Designing a minibinder for an AraC-type DNA-binding protein

How can a small protein cover a helical surface where leucine, valine and proline lie among glutamate and lysine? Burying nonpolar groups is generally favorable, but a charged group stripped of water needs a new partner. The surface belongs to an AraC-type DNA-binding protein from Gammaproteobacteria, and the binder is a 65-residue chain with two helices. All structures and binding outcomes here are computed predictions, not laboratory measurements.

Target sequence: MMFNEVLQGSAIYQAQDPQVISDYVNKHIGTHRISVKGECDQKASIWHRNLSDVALSRITYGGNVRVQSADLEDIYHLQIVTNGVCDWSLADKDLRVRAGEVLLLNPNDRVDLNYSADCEKVIVKIPKSVMISALAEKVAYLPKDGVKFDHAVRKTSDHRSLIHLLELIFMEAEAAQSDFSQLAPYSSLLAVKLLDCFSNNIQIPAEEQAPHCFSAIDSYIADHIKDDLSVDDLASLSRVSQRTLYNIFARHKSVTPMHYIKQQKLMHVHKMLQDGEGGCRNVTEVALDFGFMHLGRFSSEYRKMFGELPSETLKKRGH

Starting binder: EDEWRTYFEFKRRYRKRFRRALRLLDDGGEDSLREIRKEARELQELYREFREFQRRFFFRYFFRR

The predicted pose of the binder on its target:
Amino acid sequence: MMFNEVLQGSAIYQAQDPQVISDYVNKHIGTHRISVKGECDQKASIWHRNLSDVALSRITYGGNVRVQSADLEDIYHLQIVTNGVCDWSLADKDLRVRAGEVLLLNPNDRVDLNYSADCEKVIVKIPKSVMISALAEKVAYLPKDGVKFDHAVRKTSDHRSLIHLLELIFMEAEAAQSDFSQLAPYSSLLAVKLLDCFSNNIQIPAEEQAPHCFSAIDSYIADHIKDDLSVDDLASLSRVSQRTLYNIFARHKSVTPMHYIKQQKLMHVHKMLQDGEGGCRNVTEVALDFGFMHLGRFSSEYRKMFGELPSETLKKRGH
Amino acid sequence: EDEWRTYFEFKRRYRKRFRRALRLLDDGGEDSLREIRKEARELQELYREFREFQRRFFFRYFFRR
Repeated sequence: MMFNEVLQGSAIYQAQDPQVISDYVNKHIGTHRISVKGECDQKASIWHRNLSDVALSRITYGGNVRVQSADLEDIYHLQIVTNGVCDWSLADKDLRVRAGEVLLLNPNDRVDLNYSADCEKVIVKIPKSVMISALAEKVAYLPKDGVKFDHAVRKTSDHRSLIHLLELIFMEAEAAQSDFSQLAPYSSLLAVKLLDCFSNNIQIPAEEQAPHCFSAIDSYIADHIKDDLSVDDLASLSRVSQRTLYNIFARHKSVTPMHYIKQQKLMHVHKMLQDGEGGCRNVTEVALDFGFMHLGRFSSEYRKMFGELPSETLKKRGH
Repeated sequence: EDEWRTYFEFKRRYRKRFRRALRLLDDGGEDSLREIRKEARELQELYREFREFQRRFFFRYFFRR
């Protein structure tokens, strides 16, 4: 379905002069200028609705119209033509978007386009901040300037999962229960689908790259296992935020960085007690060497991990 | 410790449901739309609980030194 009937309950203006629609867009959607070419039958219409920070619009001018804007600022535009033709003049290329096709525009793209007389389209505006938030937990690295998509026209028939998701978003936006049925899951799903549909600058970590980054952190921990390691130290070493560091350990080991360090310390203690290497003579000295300041807690944690007390591990060596 | 295990359990549950929602979208059946709406509501509930837990936990952990 080509979205011809979306936002039916969200009409702002119907069958008006194109300038009325243009004035509304200038005030509520984005700064621009229109130029009407030839005869216009007073059939311009606009439907508009917000879903949290995402904006949904359906627009027709009822005539041949040129639209110009300096740039899109910090907004992505997903533009779906449902009828007619829209011709775009972008900085790097010219594109024609026909009925059943979609184009994704980046923040700060210049707008210079022409509507055919019968052109109708649906626009989904996604703030850069929404895109960044939706992806922050899903990628190990997000470029400072955010996601940048290649300009390419896509057929809606080739991207049915994106179109079905948009249909759901339009339905939820017009549902009577507005505020709670909600918004973060849909924006996150949309961000993932846009990355799938449009070529972009995001490197979603392959498992190989993620293990390599963790491997460097793991090697550092192993080399400094008796030191007083902190989350700040590991974050600085890795040149990532503390949040990113926690996500790395969550993804690879399902633990916090400090919990992982504790596990590694306990494994080293176990090996020392089991093998007798390193001159280990007493559980208390070994525990203190690894920075365990509360021996009761240490013994409890050790037992949880190895199924026996540290003293029991040491006694088994005598046999 | 136990709070971190709870934190990771929330993240694991969210990722599992999120991937299910993506699979339902990719399967593309119109009957799947009702199921995707259900998953999205579950994700929103879980996300809200997670944010509330995260706010309380990180506030205590990083600001009570």

Each design is made from, and compared with, the working design, meaning the best one so far. All mutations are in the binder, and all residues numbered above 65 belong to the target.

1. What do K11R, F18W, L22F and L25W do together in the first helix? Predicted affinity falls sharply. In the starting design, Lys11 forms a salt bridge with target Glu137, while Phe18, Leu22 and Leu25 gather around target Leu189. The variant cannot be placed reliably. Three enlarged side chains may crowd one patch, although no single mutation can be blamed.

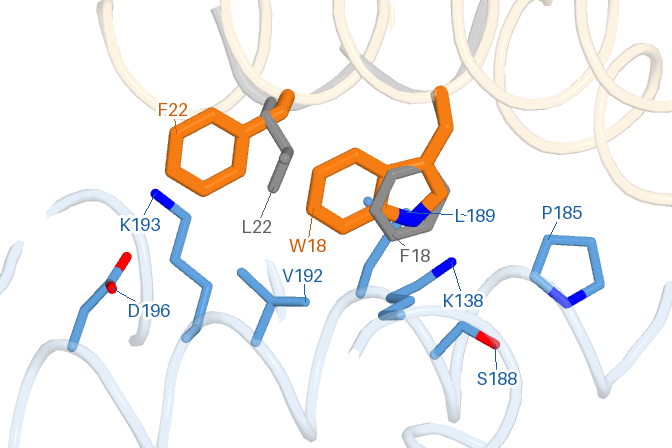
F18W and L22F near target Leu189 and Val192, with old side chains in gray, new ones in orange and target residues in blue. Here and below, any dashes link polar atoms that lie close in one sampled model; the text counts only contacts that most of the models share.

2. How does a design with E1Q, L22W, A40W and Q44M fare? It underperforms badly in silico, with no dependable binding position. Glu1 has no lasting contact to lose, but Leu22 rests on target Leu189 and Val192. In the second helix, Ala40 meets Tyr186, and Gln44 meets Gln182 and Pro185. One or both tryptophans may be too bulky for these spaces.

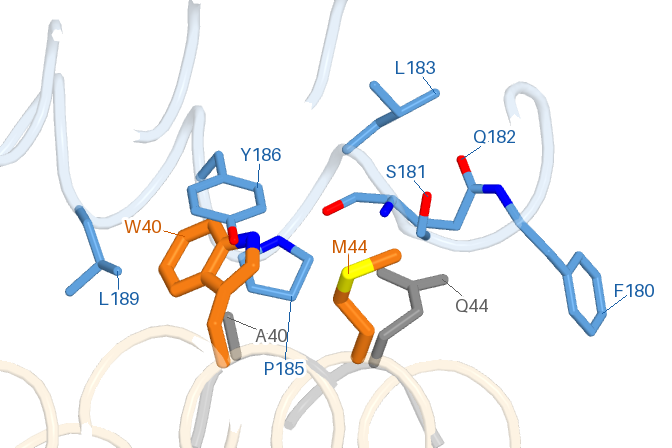
Q44M and A40W, overlaid on the earlier pose near target Gln182, Pro185 and Tyr186.

3. What does L25Q do alone? It is predicted to diminish binding greatly. Leu25 lies against target His164, Leu165, Leu189 and Lys193, and with glutamine there the binder has no clear placement. The two side chains are similar in size, so the likely problem is a polar amide in a spot suited to hydrocarbon.

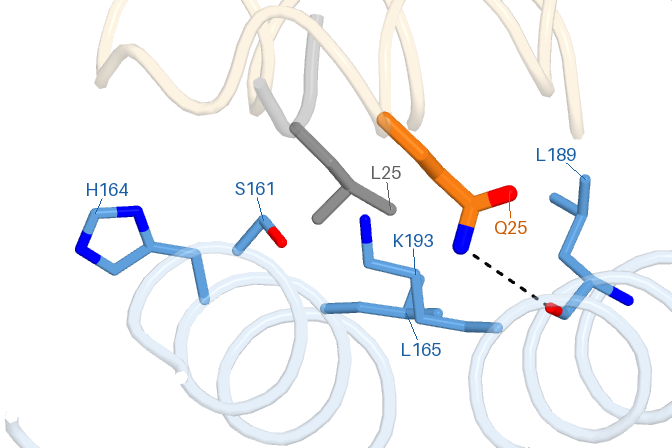
L25Q among target His164, Leu165, Leu189 and Lys193.

4. What follows from F18Q, L25A, R37Y and Q44I? Predicted affinity falls steeply, and the binding geometry becomes uncertain. The mutations remove the Phe18 ring and most of the Leu25 side chain, which both cover target Leu189. They also erase the charge that pairs Arg37 with Glu172 and replace the glutamine beside Gln182. Lost nonpolar burial plausibly contributes.

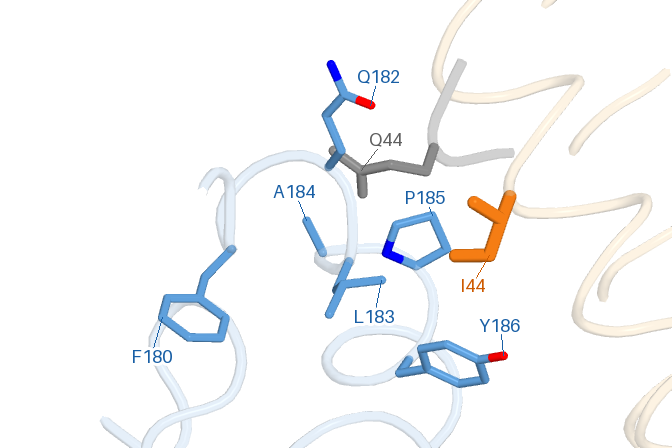
Q44I beside target Gln182, Pro185 and Tyr186.

5. What is the effect of K11L, L33M, R37Q and L43E? The set is predicted to be harmful. In a shifted pose, the salt bridges to target Glu137 and Glu172 give way to packing by Leu11 and a hydrogen bond from Gln37, respectively. Met33 keeps Leu168 and adds His164. Positions 43 and 44 lose Pro185, though binder Tyr47 now reaches it. Weaker charge pairing and the loss of Leu43 may outweigh the gains.

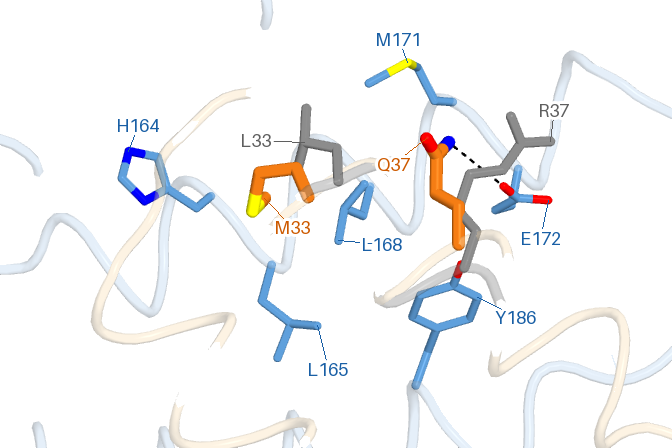
R37Q and L33M near target His164, Leu168 and Glu172.

6. How does a design with Y7W, A21V, L33M and F50W compare? It outperforms the start in silico and becomes the working design. Val21 keeps alanine's contact with target Leu189, position 33 trades Leu168 for His164, and neither new tryptophan steadily touches the target. As the binder shifts, Arg41 gains a salt bridge with Glu172, while Trp4 leaves Tyr246 and Thr256, and Phe8 leaves Ala250. Fuller packing at position 21 or the new charge pair could help, but the four mutations share the credit.

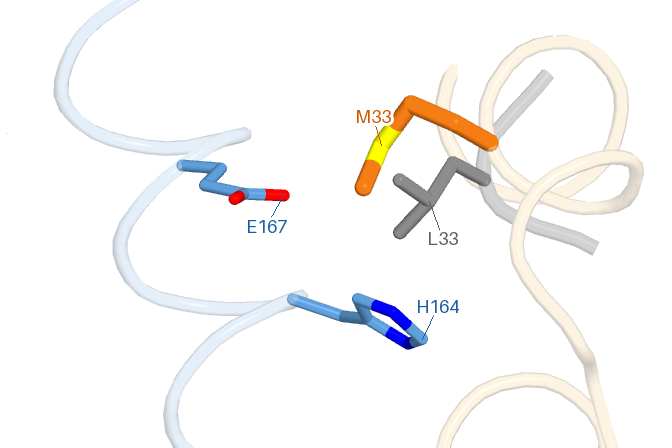
L33M near target His164 and Glu167, with the old binder overlaid on the new pose.

7. What happens with V21I, L22A, I36Q and R51M? They are predicted to diminish binding severely, and no convincing complex emerges. Val21 and Leu22 both cover target Leu189, with Leu22 also reaching Val192, whereas Ile36 and Arg51 only graze the target. Shortening Leu22 may leave a gap, though the other mutations could also matter.

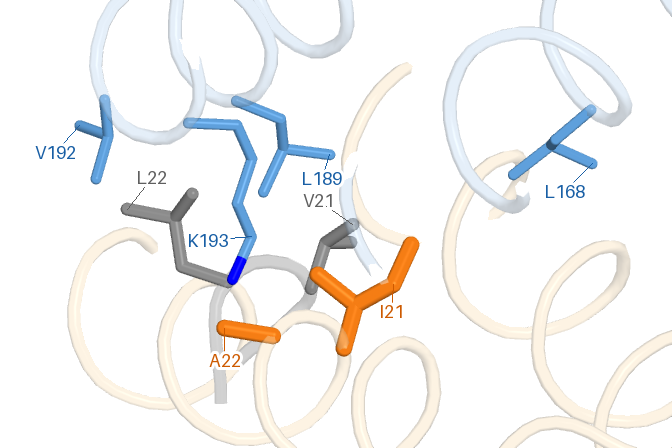
L22A and V21I near target Leu189 and Val192.

8. Where do D2E, F18M, L25H and F62Y lead? Predicted affinity falls a long way. Asp2 and Phe62 make little or no contact, but Phe18 lies on target Lys138, Ser188 and Leu189. Leu25 nestles against His164, Leu165 and Lys193, and its backbone hydrogen-bonds to Ser161. The variant's placement is unresolved, but polar histidine may repeat the difficulty seen with glutamine at position 25.

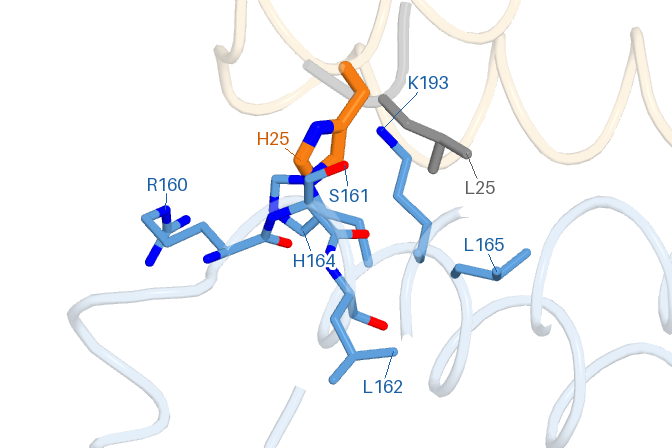
L25H, overlaid on the earlier pose near target Ser161, His164, Leu165 and Lys193.

9. What do Y14H, D26Q, R48K and F58V bring? The design underperforms in silico and sits differently on the target. Asp26 hydrogen-bonds to target Ser161 and pairs with Lys193, whereas neutral Gln26 merely brushes Ser161 and His164. His14 loses tyrosine's packing against Pro185, Lys48 has no lasting contact, and Val58 finds Arg243. Losing the aspartate's polar partners is one reasonable explanation.

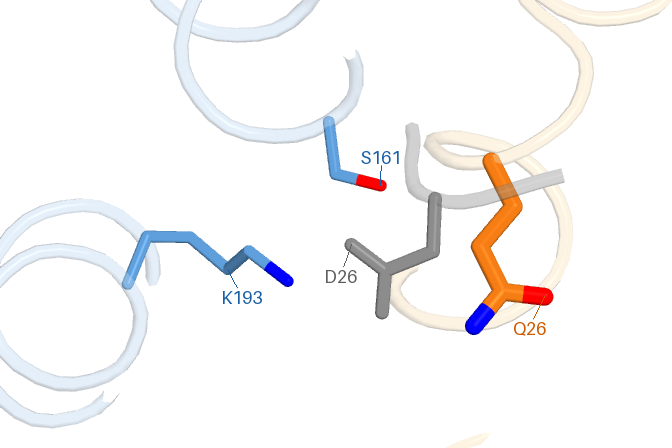
D26Q beside target Ser161 and Lys193.

10. How do W4F, R5F, F18H and L22F affect the binder? They are predicted to be very harmful. In a different pose, Phe4 gains target Tyr246, Ala250 and Thr256, Phe5 stays uninvolved, and Phe22 adds Lys193 to leucine's former contacts. His18 keeps Leu189 but loses Lys138 and Ser188. The new contacts apparently cannot offset a more polar ring at position 18 or the altered fit.

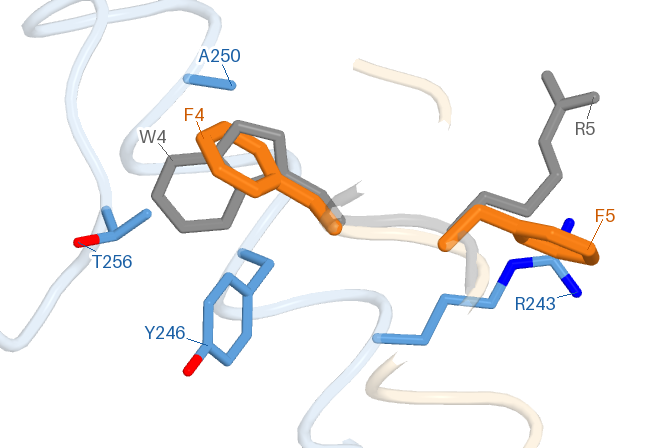
W4F and R5F near target Tyr246, Ala250 and Thr256, with the old binder overlaid on the new pose.

11. What comes of E1A, Y14R, F18R and R51K? Predicted affinity falls drastically, leaving no trustworthy arrangement to inspect. Glu1 and Arg51 are scarcely involved, but Tyr14 covers target Pro185 and Phe18 covers Leu189. Replacing both rings with arginine probably brings charge against nonpolar groups that cannot compensate for its lost water.

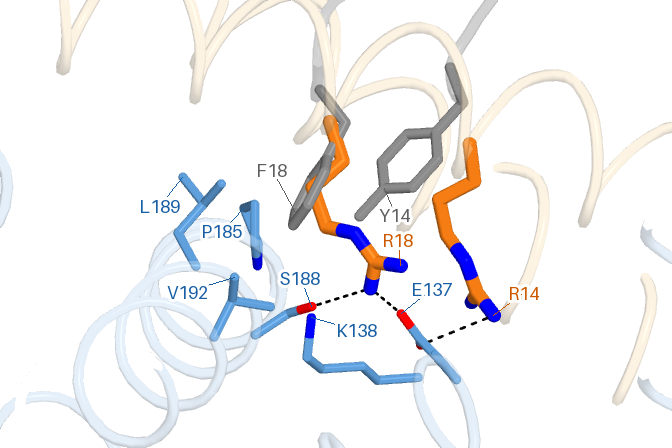
F18R and Y14R near target Lys138, Pro185 and Leu189.

12. What does G28A do in the loop between the helices? It is predicted to boost binding and joins the working design. Glycine only skims target His164, while alanine packs against it. The binder shifts, bringing Gln44 onto Gln182 and losing the hydrogen bond from the Leu25 backbone to Ser161. The added methyl group may fill a small space, stiffen the loop, or both.

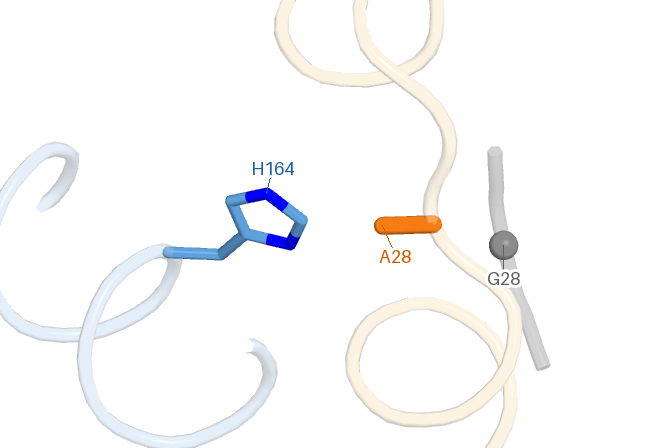
G28A beside target His164.

13. What does F63N do near the end of the second helix? It is predicted to be harmless but offers no clear gain, so it is not carried forward. Neither phenylalanine nor asparagine keeps a contact with the target, which probably explains the tolerance. The pose shifts and Arg48 leaves target Gln182 without evident cost.

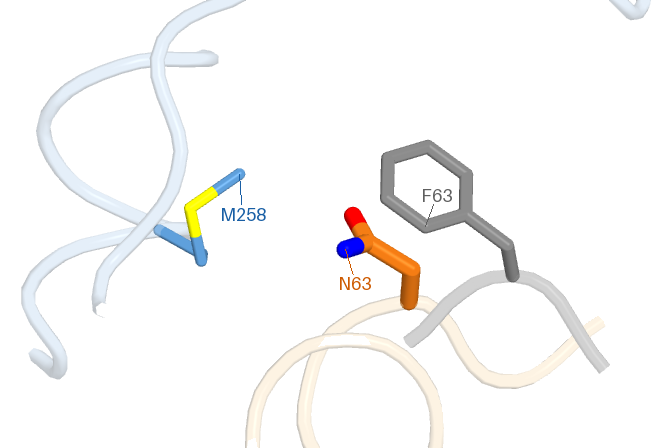
F63N and target Met258, with the old binder overlaid on the new pose.

14. How does a design with F18V, L43G, Q54R and F62Y perform? It underperforms heavily in silico and lacks a well-defined position on the target. Gln54 and Phe62 have no steady partners, but Phe18 spans target Ser188, Leu189 and Val192, and Leu43 covers Pro185. The smaller replacements likely remove packing from both helices, and glycine may also loosen the second.

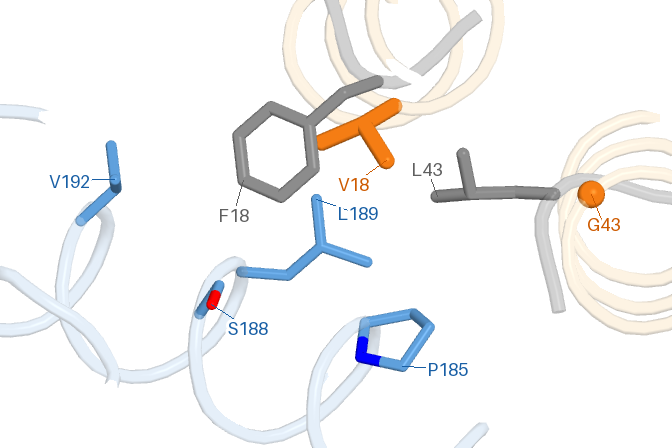
F18V and L43G, overlaid on the earlier pose near target Pro185, Leu189 and Val192.

15. What results from V21L, L22W, D26Y and R41N? The combination is predicted to diminish binding greatly. It enlarges both Val21 and Leu22 over target Leu189 and removes the charges that pair Asp26 with Lys193 and Arg41 with Glu172. Crowding and lost salt bridges are both plausible causes, but the modelled complex is too uncertain to separate them.

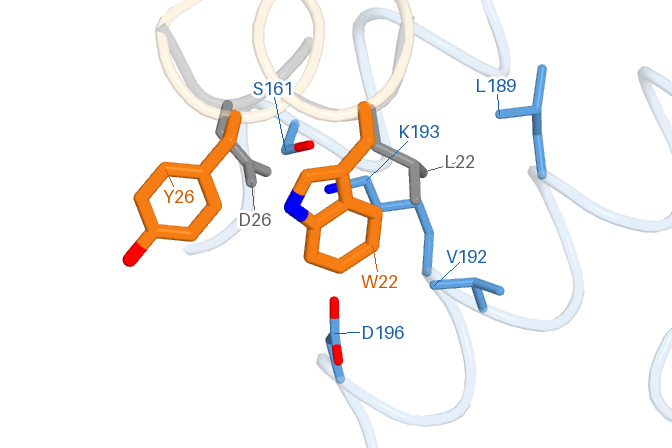
D26Y and L22W, overlaid on the earlier pose near target Ser161, Val192 and Lys193.

16. What changes with L25F, R41V, L43I and Q44L? Predicted affinity falls sharply, and the binder has no reliable placement. Phenylalanine may fit poorly where Leu25 meets target His164, Leu165 and Lys193, and valine cannot keep Arg41's salt bridge with Glu172. The side chains facing Pro185 and Gln182 also change, so the cause remains open.

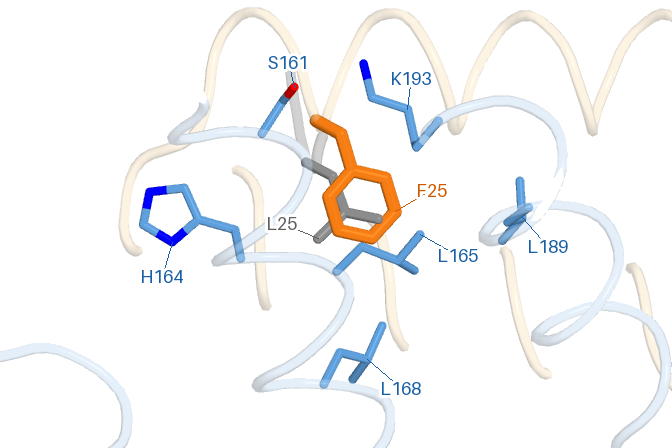
L25F among target His164, Leu165 and Lys193.

The best overall is design 12, which carries Y7W, A21V, G28A, L33M and F50W. It outperforms the start in silico, and its interface is predicted with confidence.

Final binder: EDEWRTWFEFKRRYRKRFRRVLRLLDDAGEDSMREIRKEARELQELYREWREFQRRFFFRYFFRR

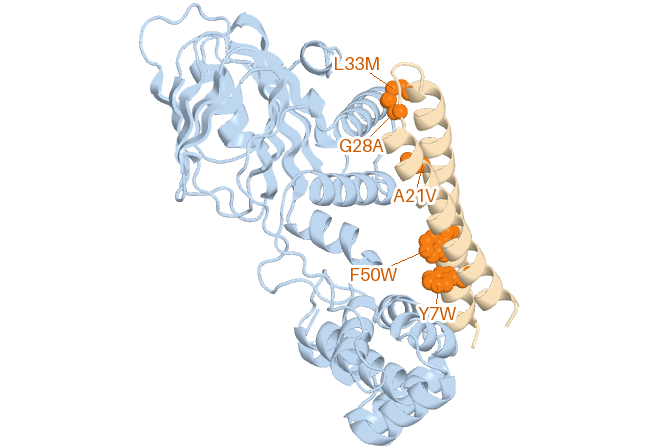
The final complex, with the target in pale blue, the binder in pale orange and side chains that differ from the start as orange spheres.

The predictions favor a nonpolar face on the binder's first helix: Phe18, Val21 and Leu22 over the target patch around Leu189 and Val192, and Leu25 against His164, Leu165 and Lys193. In the loop, they prefer alanine to glycine at position 28, beside His164. Among these positions, only 25 and 28 have evidence from single mutations. On the second helix, Met33 meets Glu167 and Leu168, small Ala40 meets Tyr186, and Leu43 and Tyr47 cover Pro185.

Around this packing, the predictions favor complementary charges, with acidic Asp26 facing target Lys193 and basic Arg37 and Arg41 facing Glu172. They argue against a polar residue at position 25. More tentatively, since those mutations come in groups, they also argue against removing these salt bridges, replacing Phe18, or making Leu22 or Leu25 larger or smaller.